The starting design was a nanobody that lay against the bacterial UPF0225 protein DCD74_05810 mainly through CDR2, with CDR1 and CDR3 at the edge of the site.

Target sequence: MTTDTCPCGTNHPYATCCGPLNAGTPAADAEALMRSRYSAYVLEDADYLRTSWHPSTRPASLAFEGPVKWLRLKVLAHRRIDDDHAEVDFVARFIERGRHGELRERSRFVREGGRWFYVDGDVG

Starting nanobody: QVQLQESGGGLVQAGGSLRLSCTTSGFISRIYRLSWFRQAPGEEREFVGAILVAHPLLDYADSVKGRFTISRDNAKNTFYLQMNSLKTEDTAVYYCAARFSKSGSFRGYADYWGQGTQVTVSS

Predicted complex (target, then binder):
């Protein structure tokens, strides 16, 4: 169902929030990138997830494990360490095969060549 | 204190199927990635596939994509490698491996390794 509201929970339309990022526009900061990656999970856009992943940690051939219904993203903190390094702490809830699940992560991001990339994170 | 225990290896004819299991134990709630690797005699260890446990996402080597499937049963703390359409070049010792999110980031890196299980594919 196309609701025009961005899946990432900002109360803005997808077309003016994550949409341009998912189409290739560089994210302005790590939080914007993280939100665009969450939207890519909702939309099952594996190509975006791979290209926004830093090359040193990027999965070679990425697939989604079973159907997952993403319910909600909550960004808990955004910490800019310096101009090119940041962390974003978030919680995302989902349903998988009738069971509730939760992704909680403090994600690390780096900026290279004017673009932010997801590196890895502490899950918990 | 993480232990990984593979099982399900054996002899199978080409074209056949086999399912490997990896049971995890210990205090490993923060596993970032659980992977399968394999090593044939005289060869370097080769990445087969992985699950990024919390995301959850699957990553497969090109050589096995479409033939091998990773799945899990969280109630049993067990991850599986279903291998279909087996070829003689799939013959190897298969290893389950785990990586914590605080560790190195490379696809081929892992913090903990199982002892391995032999898979032999006969023609």

Numbering runs sequentially along each chain and follows no antibody scheme. The binder's L57 sat in a hydrophobic pocket formed by target Y41, L49, W53, L62 and F64. Binder L58 and Y60 made main-chain hydrogen bonds with target loop residues A63 and S61, while binder H55 and R72 engaged the target's E105 and E65, respectively. All structures and binding outcomes here were predicted by computation, and none was measured.

The first variant changed P to H at position 56 in CDR2, and predicted binding was greatly improved. Proline had rested against target E65 and V68, but had no backbone NH to donate. Histidine made a main-chain hydrogen bond and a further hydrogen bond with E65, and lay against target V68, W70 and F94. The freed backbone and aromatic contacts probably outweighed the loss of binder S101's contacts with target D122 and V123. This became the incumbent, the design on which further changes were made.

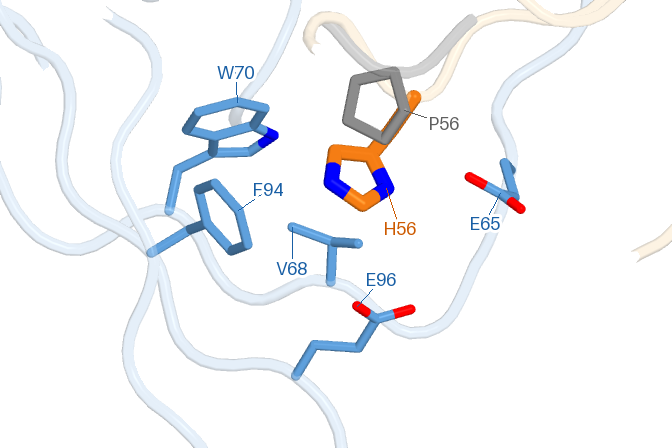
P to H at position 56 beside target E65, V68, W70 and F94, with the old side chain gray, the new one orange and target residues blue. Only one of the repeated predictions is pictured each time, with dashes for its possible hydrogen bonds; the text follows the consensus of the predictions, so the two can differ.

Changing H to L at position 55 together with K to R at position 102 gave a poorer predicted binder. Leucine still touched target L103 but could not keep the hydrogen bond to E105. In CDR3, lysine had leaned on target D120, whereas arginine only grazed D120 and R108. Either loss could have been responsible.

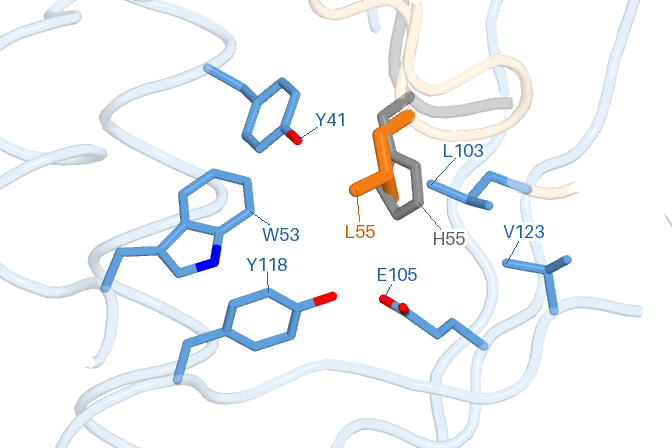
H to L at position 55, near target Y41, L103 and E105.

A variant combining I to W at position 51 with L to G at position 57 was far inferior by the score. It could not be placed reliably on the target. Glycine presumably left the hydrophobic pocket empty, and tryptophan may have been too bulky where isoleucine had met target E65, but the two effects were not separated.

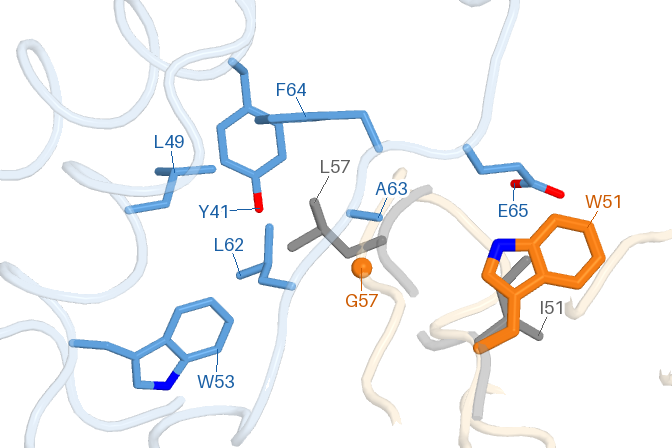
I to W at position 51 and L to G at position 57, overlaid on the earlier pose with target Y41, W53, F64 and E65.

With H to F at position 55 alone, predicted binding was reduced. The phenyl ring contacted target Y41, L103, E105 and V123, but offered no hydrogen bond to E105, and binder Y32 lost touch with target V123. Broader packing apparently did not compensate.

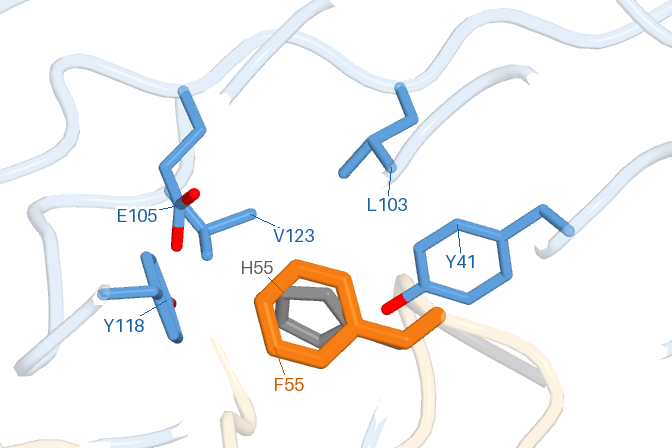
H to F at position 55, among target Y41, L103, E105 and V123.

H to W at position 55 also made a poorer predicted binder. The indole kept a hydrogen bond to target E105 and reached Y41, W70, F90 and L103, while binder Y32 again lost target V123. A donor alone was therefore not enough, and the larger ring may have disturbed the neighboring fit.

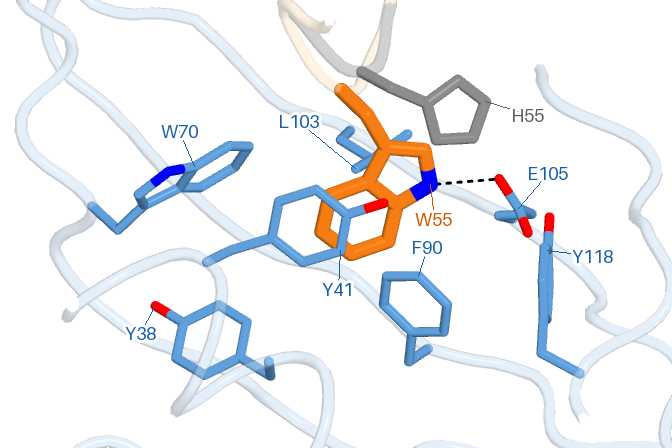
H to W at position 55, with target Y41, W70, F90, L103 and E105.

Pairing K to R at position 102 with S to G at position 105 left predicted binding essentially unchanged, and the incumbent stayed. Arginine traded the lysine's contact with target D120 for a glancing one with D122. Glycine skimmed target T57 and D120, much as serine had skimmed S56 and T57, suggesting that little rested on these CDR3 contacts.

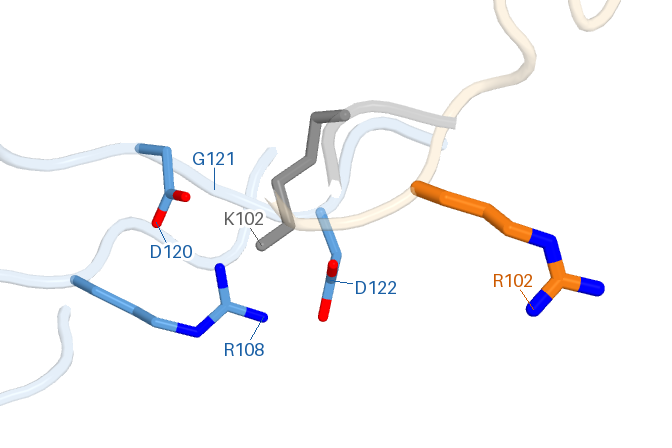
K to R at position 102, near target R108, D120, G121 and D122.

S to P at position 105 improved predicted binding and was carried forward. Proline only brushed target S56, so direct contacts did not explain the gain. Elsewhere, binder D59 exchanged contacts with target P59 and A60 for a hydrogen bond to S61, and binder Y32 lost target V123. Proline restricts the backbone and may have steadied CDR3.

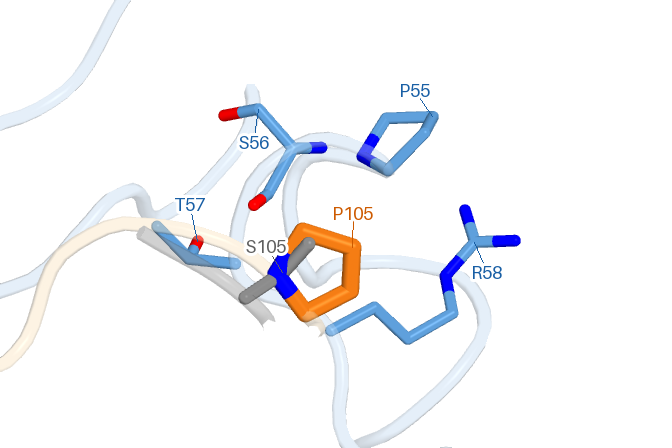
S to P at position 105 near target S56 and T57, with the old binder overlaid on the new pose.

On this incumbent, L to K at position 57 sharply reduced predicted binding. Leucine had nestled among target Y41, W53, L62 and F64, whereas the lysine variant found no dependable binding mode. The likely cause was the cost of burying a charge among nonpolar side chains.

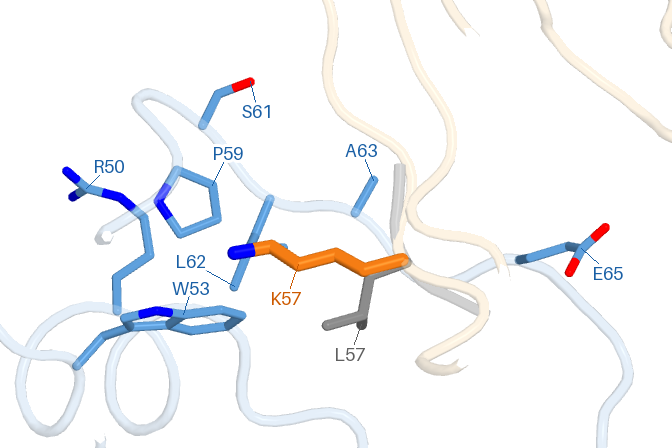
L to K at position 57, overlaid on the earlier pose near target W53, L62 and A63.

The variant with D to N at position 59 was a much poorer predicted binder. Asparagine kept the hydrogen bonds to target S61 and lay against P59 instead of S61, while binder K102 lost its packing with target G121. Such small differences did not account for so large a drop, though the negative charge may have mattered.

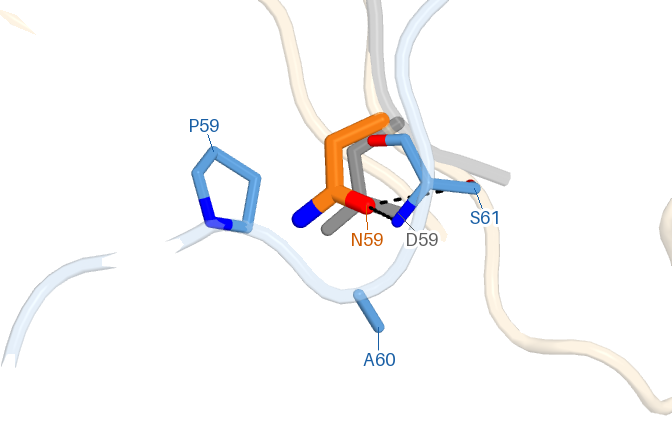
D to N at position 59, beside target P59, A60 and S61.

H to M at position 55 was inferior by the score. The flexible side chain reached target W53 and Y118 but gave up the hydrogen bond to E105. Again, nonpolar contact seemed an inadequate substitute for a compact polar ring.

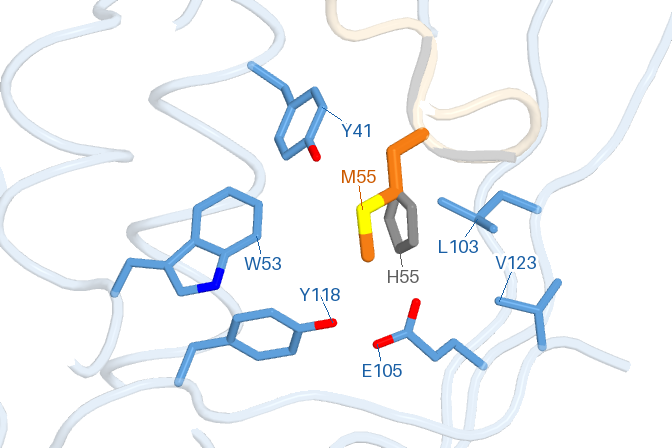
H to M at position 55, with target W53, E105 and Y118.

Predicted binding was about the same after H to R at position 56, so histidine was retained. Arginine preserved the main-chain bond to target E65 and the contact with F94, and exchanged V68 and W70 for a salt bridge to E96. Binder R107 lost target A60. The tolerance suggested that the shared backbone bond mattered more than the particular side chain.

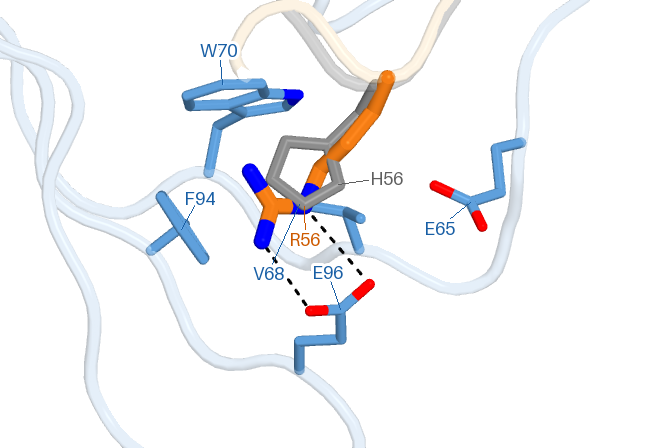
H to R at position 56, near target E65, F94 and E96.

Changing L to F at position 52 along with K to E at position 102 produced a better predicted binder, which became the incumbent. Phenylalanine kept leucine's contact with target W53 and added P59, both good partners for an aromatic ring. Glutamate made no lasting contact where lysine had engaged target D120 and G121. The pose shifted, and binder Y32 settled against those residues and hydrogen-bonded to target Y118, while binder I51 and R107 lost their contacts. Neither change could be credited alone.

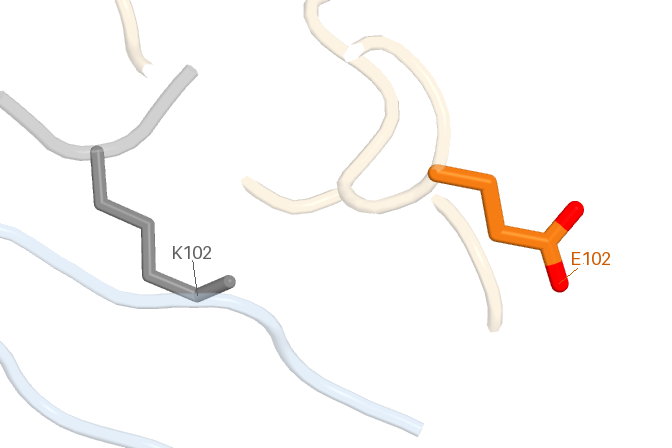
K to E at position 102, with the old binder overlaid on the new pose and no target residue close enough to draw.

H to G at position 55 combined with H to R at position 56 greatly reduced predicted binding. H55 had lain against target Y41, L103 and E105 and hydrogen-bonded to the last, while glycine scarcely reached the surface. Arginine kept the main-chain bond and formed salt bridges with target E65 and E96. Since arginine had been tolerated in the previous incumbent, removing the ring at 55 was the likelier cause.

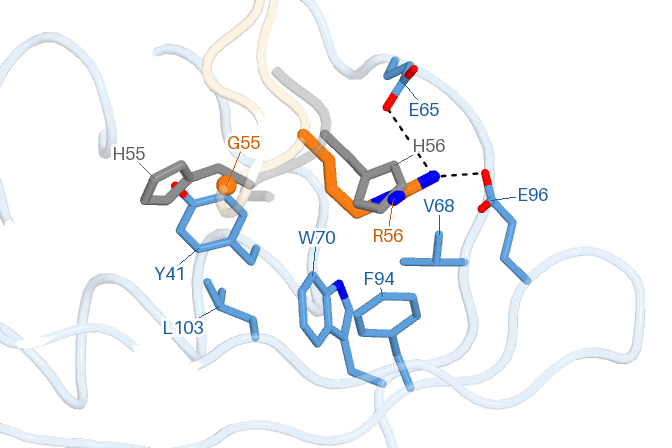
H to G at position 55 and H to R at position 56, with target Y41, E65, E96 and L103.

L to M at position 57 gave a poorer predicted binder. Methionine still met target Y41, W53 and L62 but missed F64. Branched leucine seemed to fill the pocket better than a flexible chain of similar size.

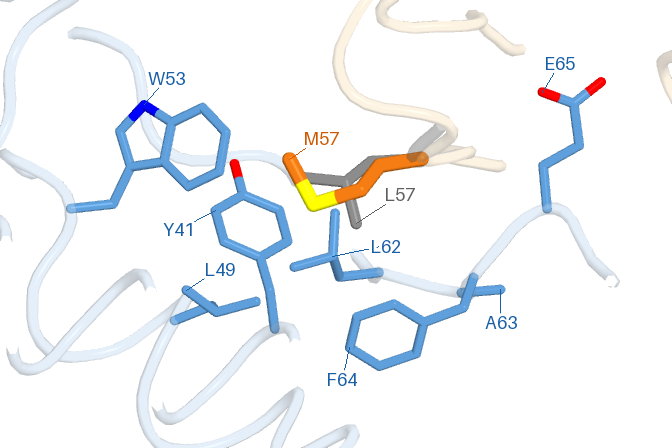
L to M at position 57, among target Y41, W53, L62 and F64.

The variant carrying H to Y at position 55 and H to K at position 56 was far inferior by the score. Tyrosine kept histidine's partners and added a hydrogen bond to target Y118. Lysine retained only the main-chain bond at target E65, still touched V68 and F94, and formed a salt bridge with E96. These contacts did not readily explain the drop, although larger rings at 55 had fared poorly before.

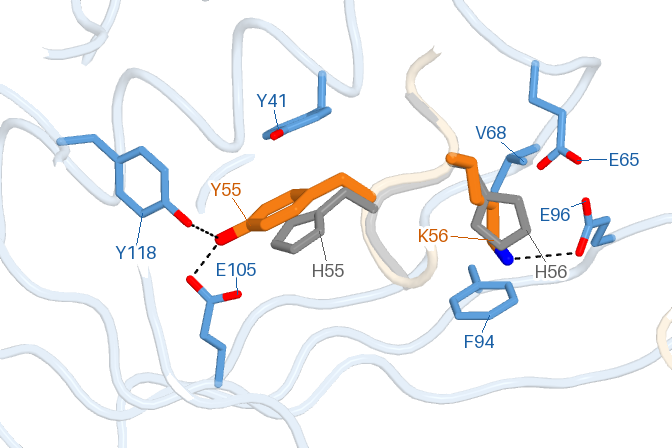
H to Y at position 55 and H to K at position 56, with target E65, E96, E105 and Y118.

With L to R at position 57 and P to W at position 105, predicted binding was much reduced. No trustworthy pose emerged. Proline had made no steady contact, but replacing it could have altered CDR3. Arginine, like lysine before it, probably could not be accommodated in the pocket leucine had occupied.

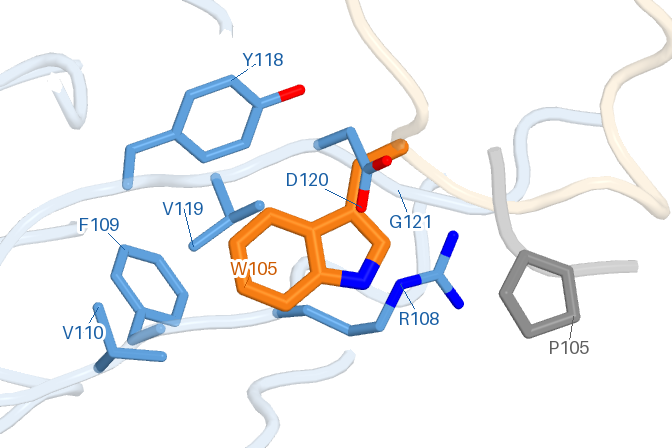
P to W at position 105, overlaid on the earlier pose near target R108, Y118 and D120.

F to V at position 52 was inferior to the incumbent by the score. Valine, apparently too short, lost the contacts with target W53 and P59, and binder Y32 slipped off target G121. This supported a role for the phenyl ring in that design.

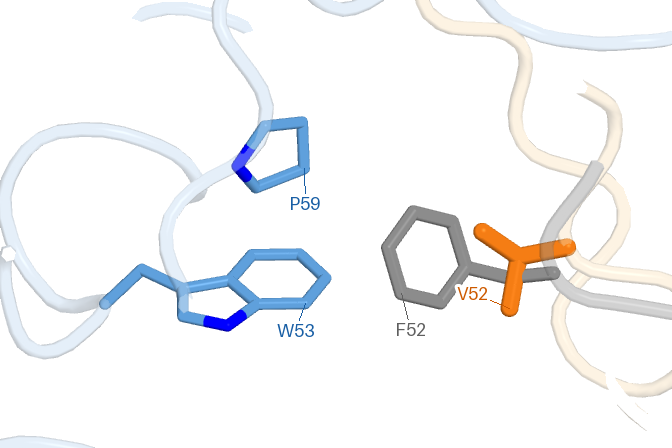
F to V at position 52, beside target W53 and P59.

The best design overall carried L to F at position 52, P to H at position 56, K to E at position 102 and S to P at position 105. It was a far better predicted binder than the start, with a confidently modelled interface.

Its sequence: QVQLQESGGGLVQAGGSLRLSCTTSGFISRIYRLSWFRQAPGEEREFVGAIFVAHHLLDYADSVKGRFTISRDNAKNTFYLQMNSLKTEDTAVYYCAARFSESGPFRGYADYWGQGTQVTVSS

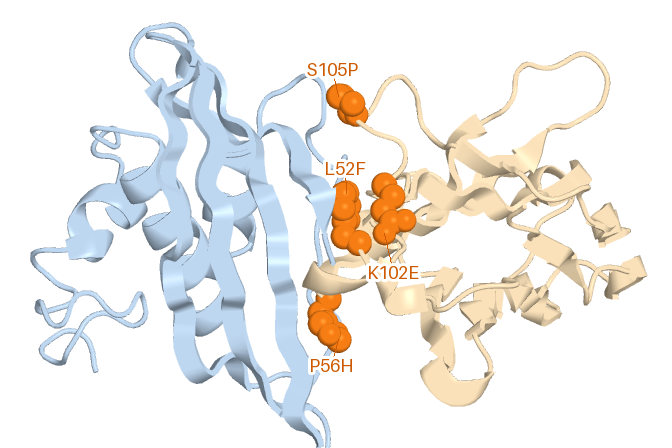
The whole final complex, with the target pale blue, the binder pale orange and side chains that differ from the start as orange spheres.

Against this target, the predictions favored an interface carried by CDR2, with binder positions 56 and 58 pairing their backbones with target E65 and A63. Position 56 did best with a free backbone NH, from histidine or arginine, and position 57 with leucine in the pocket of target Y41, W53, L62 and F64. Histidine was preferred at 55 facing target E105, aspartate at 59 beside target S61, and a large hydrophobic residue such as phenylalanine at 52 against target W53 and P59. At the edge, binder Y32 met target Y118, proline was favored at binder position 105, and glutamate at 102 was acceptable alongside F52. The predictions argued against proline at 56, positive charge or a missing side chain at 57, bulkier or nonpolar replacements at 55, asparagine at 59 and a short side chain at 52.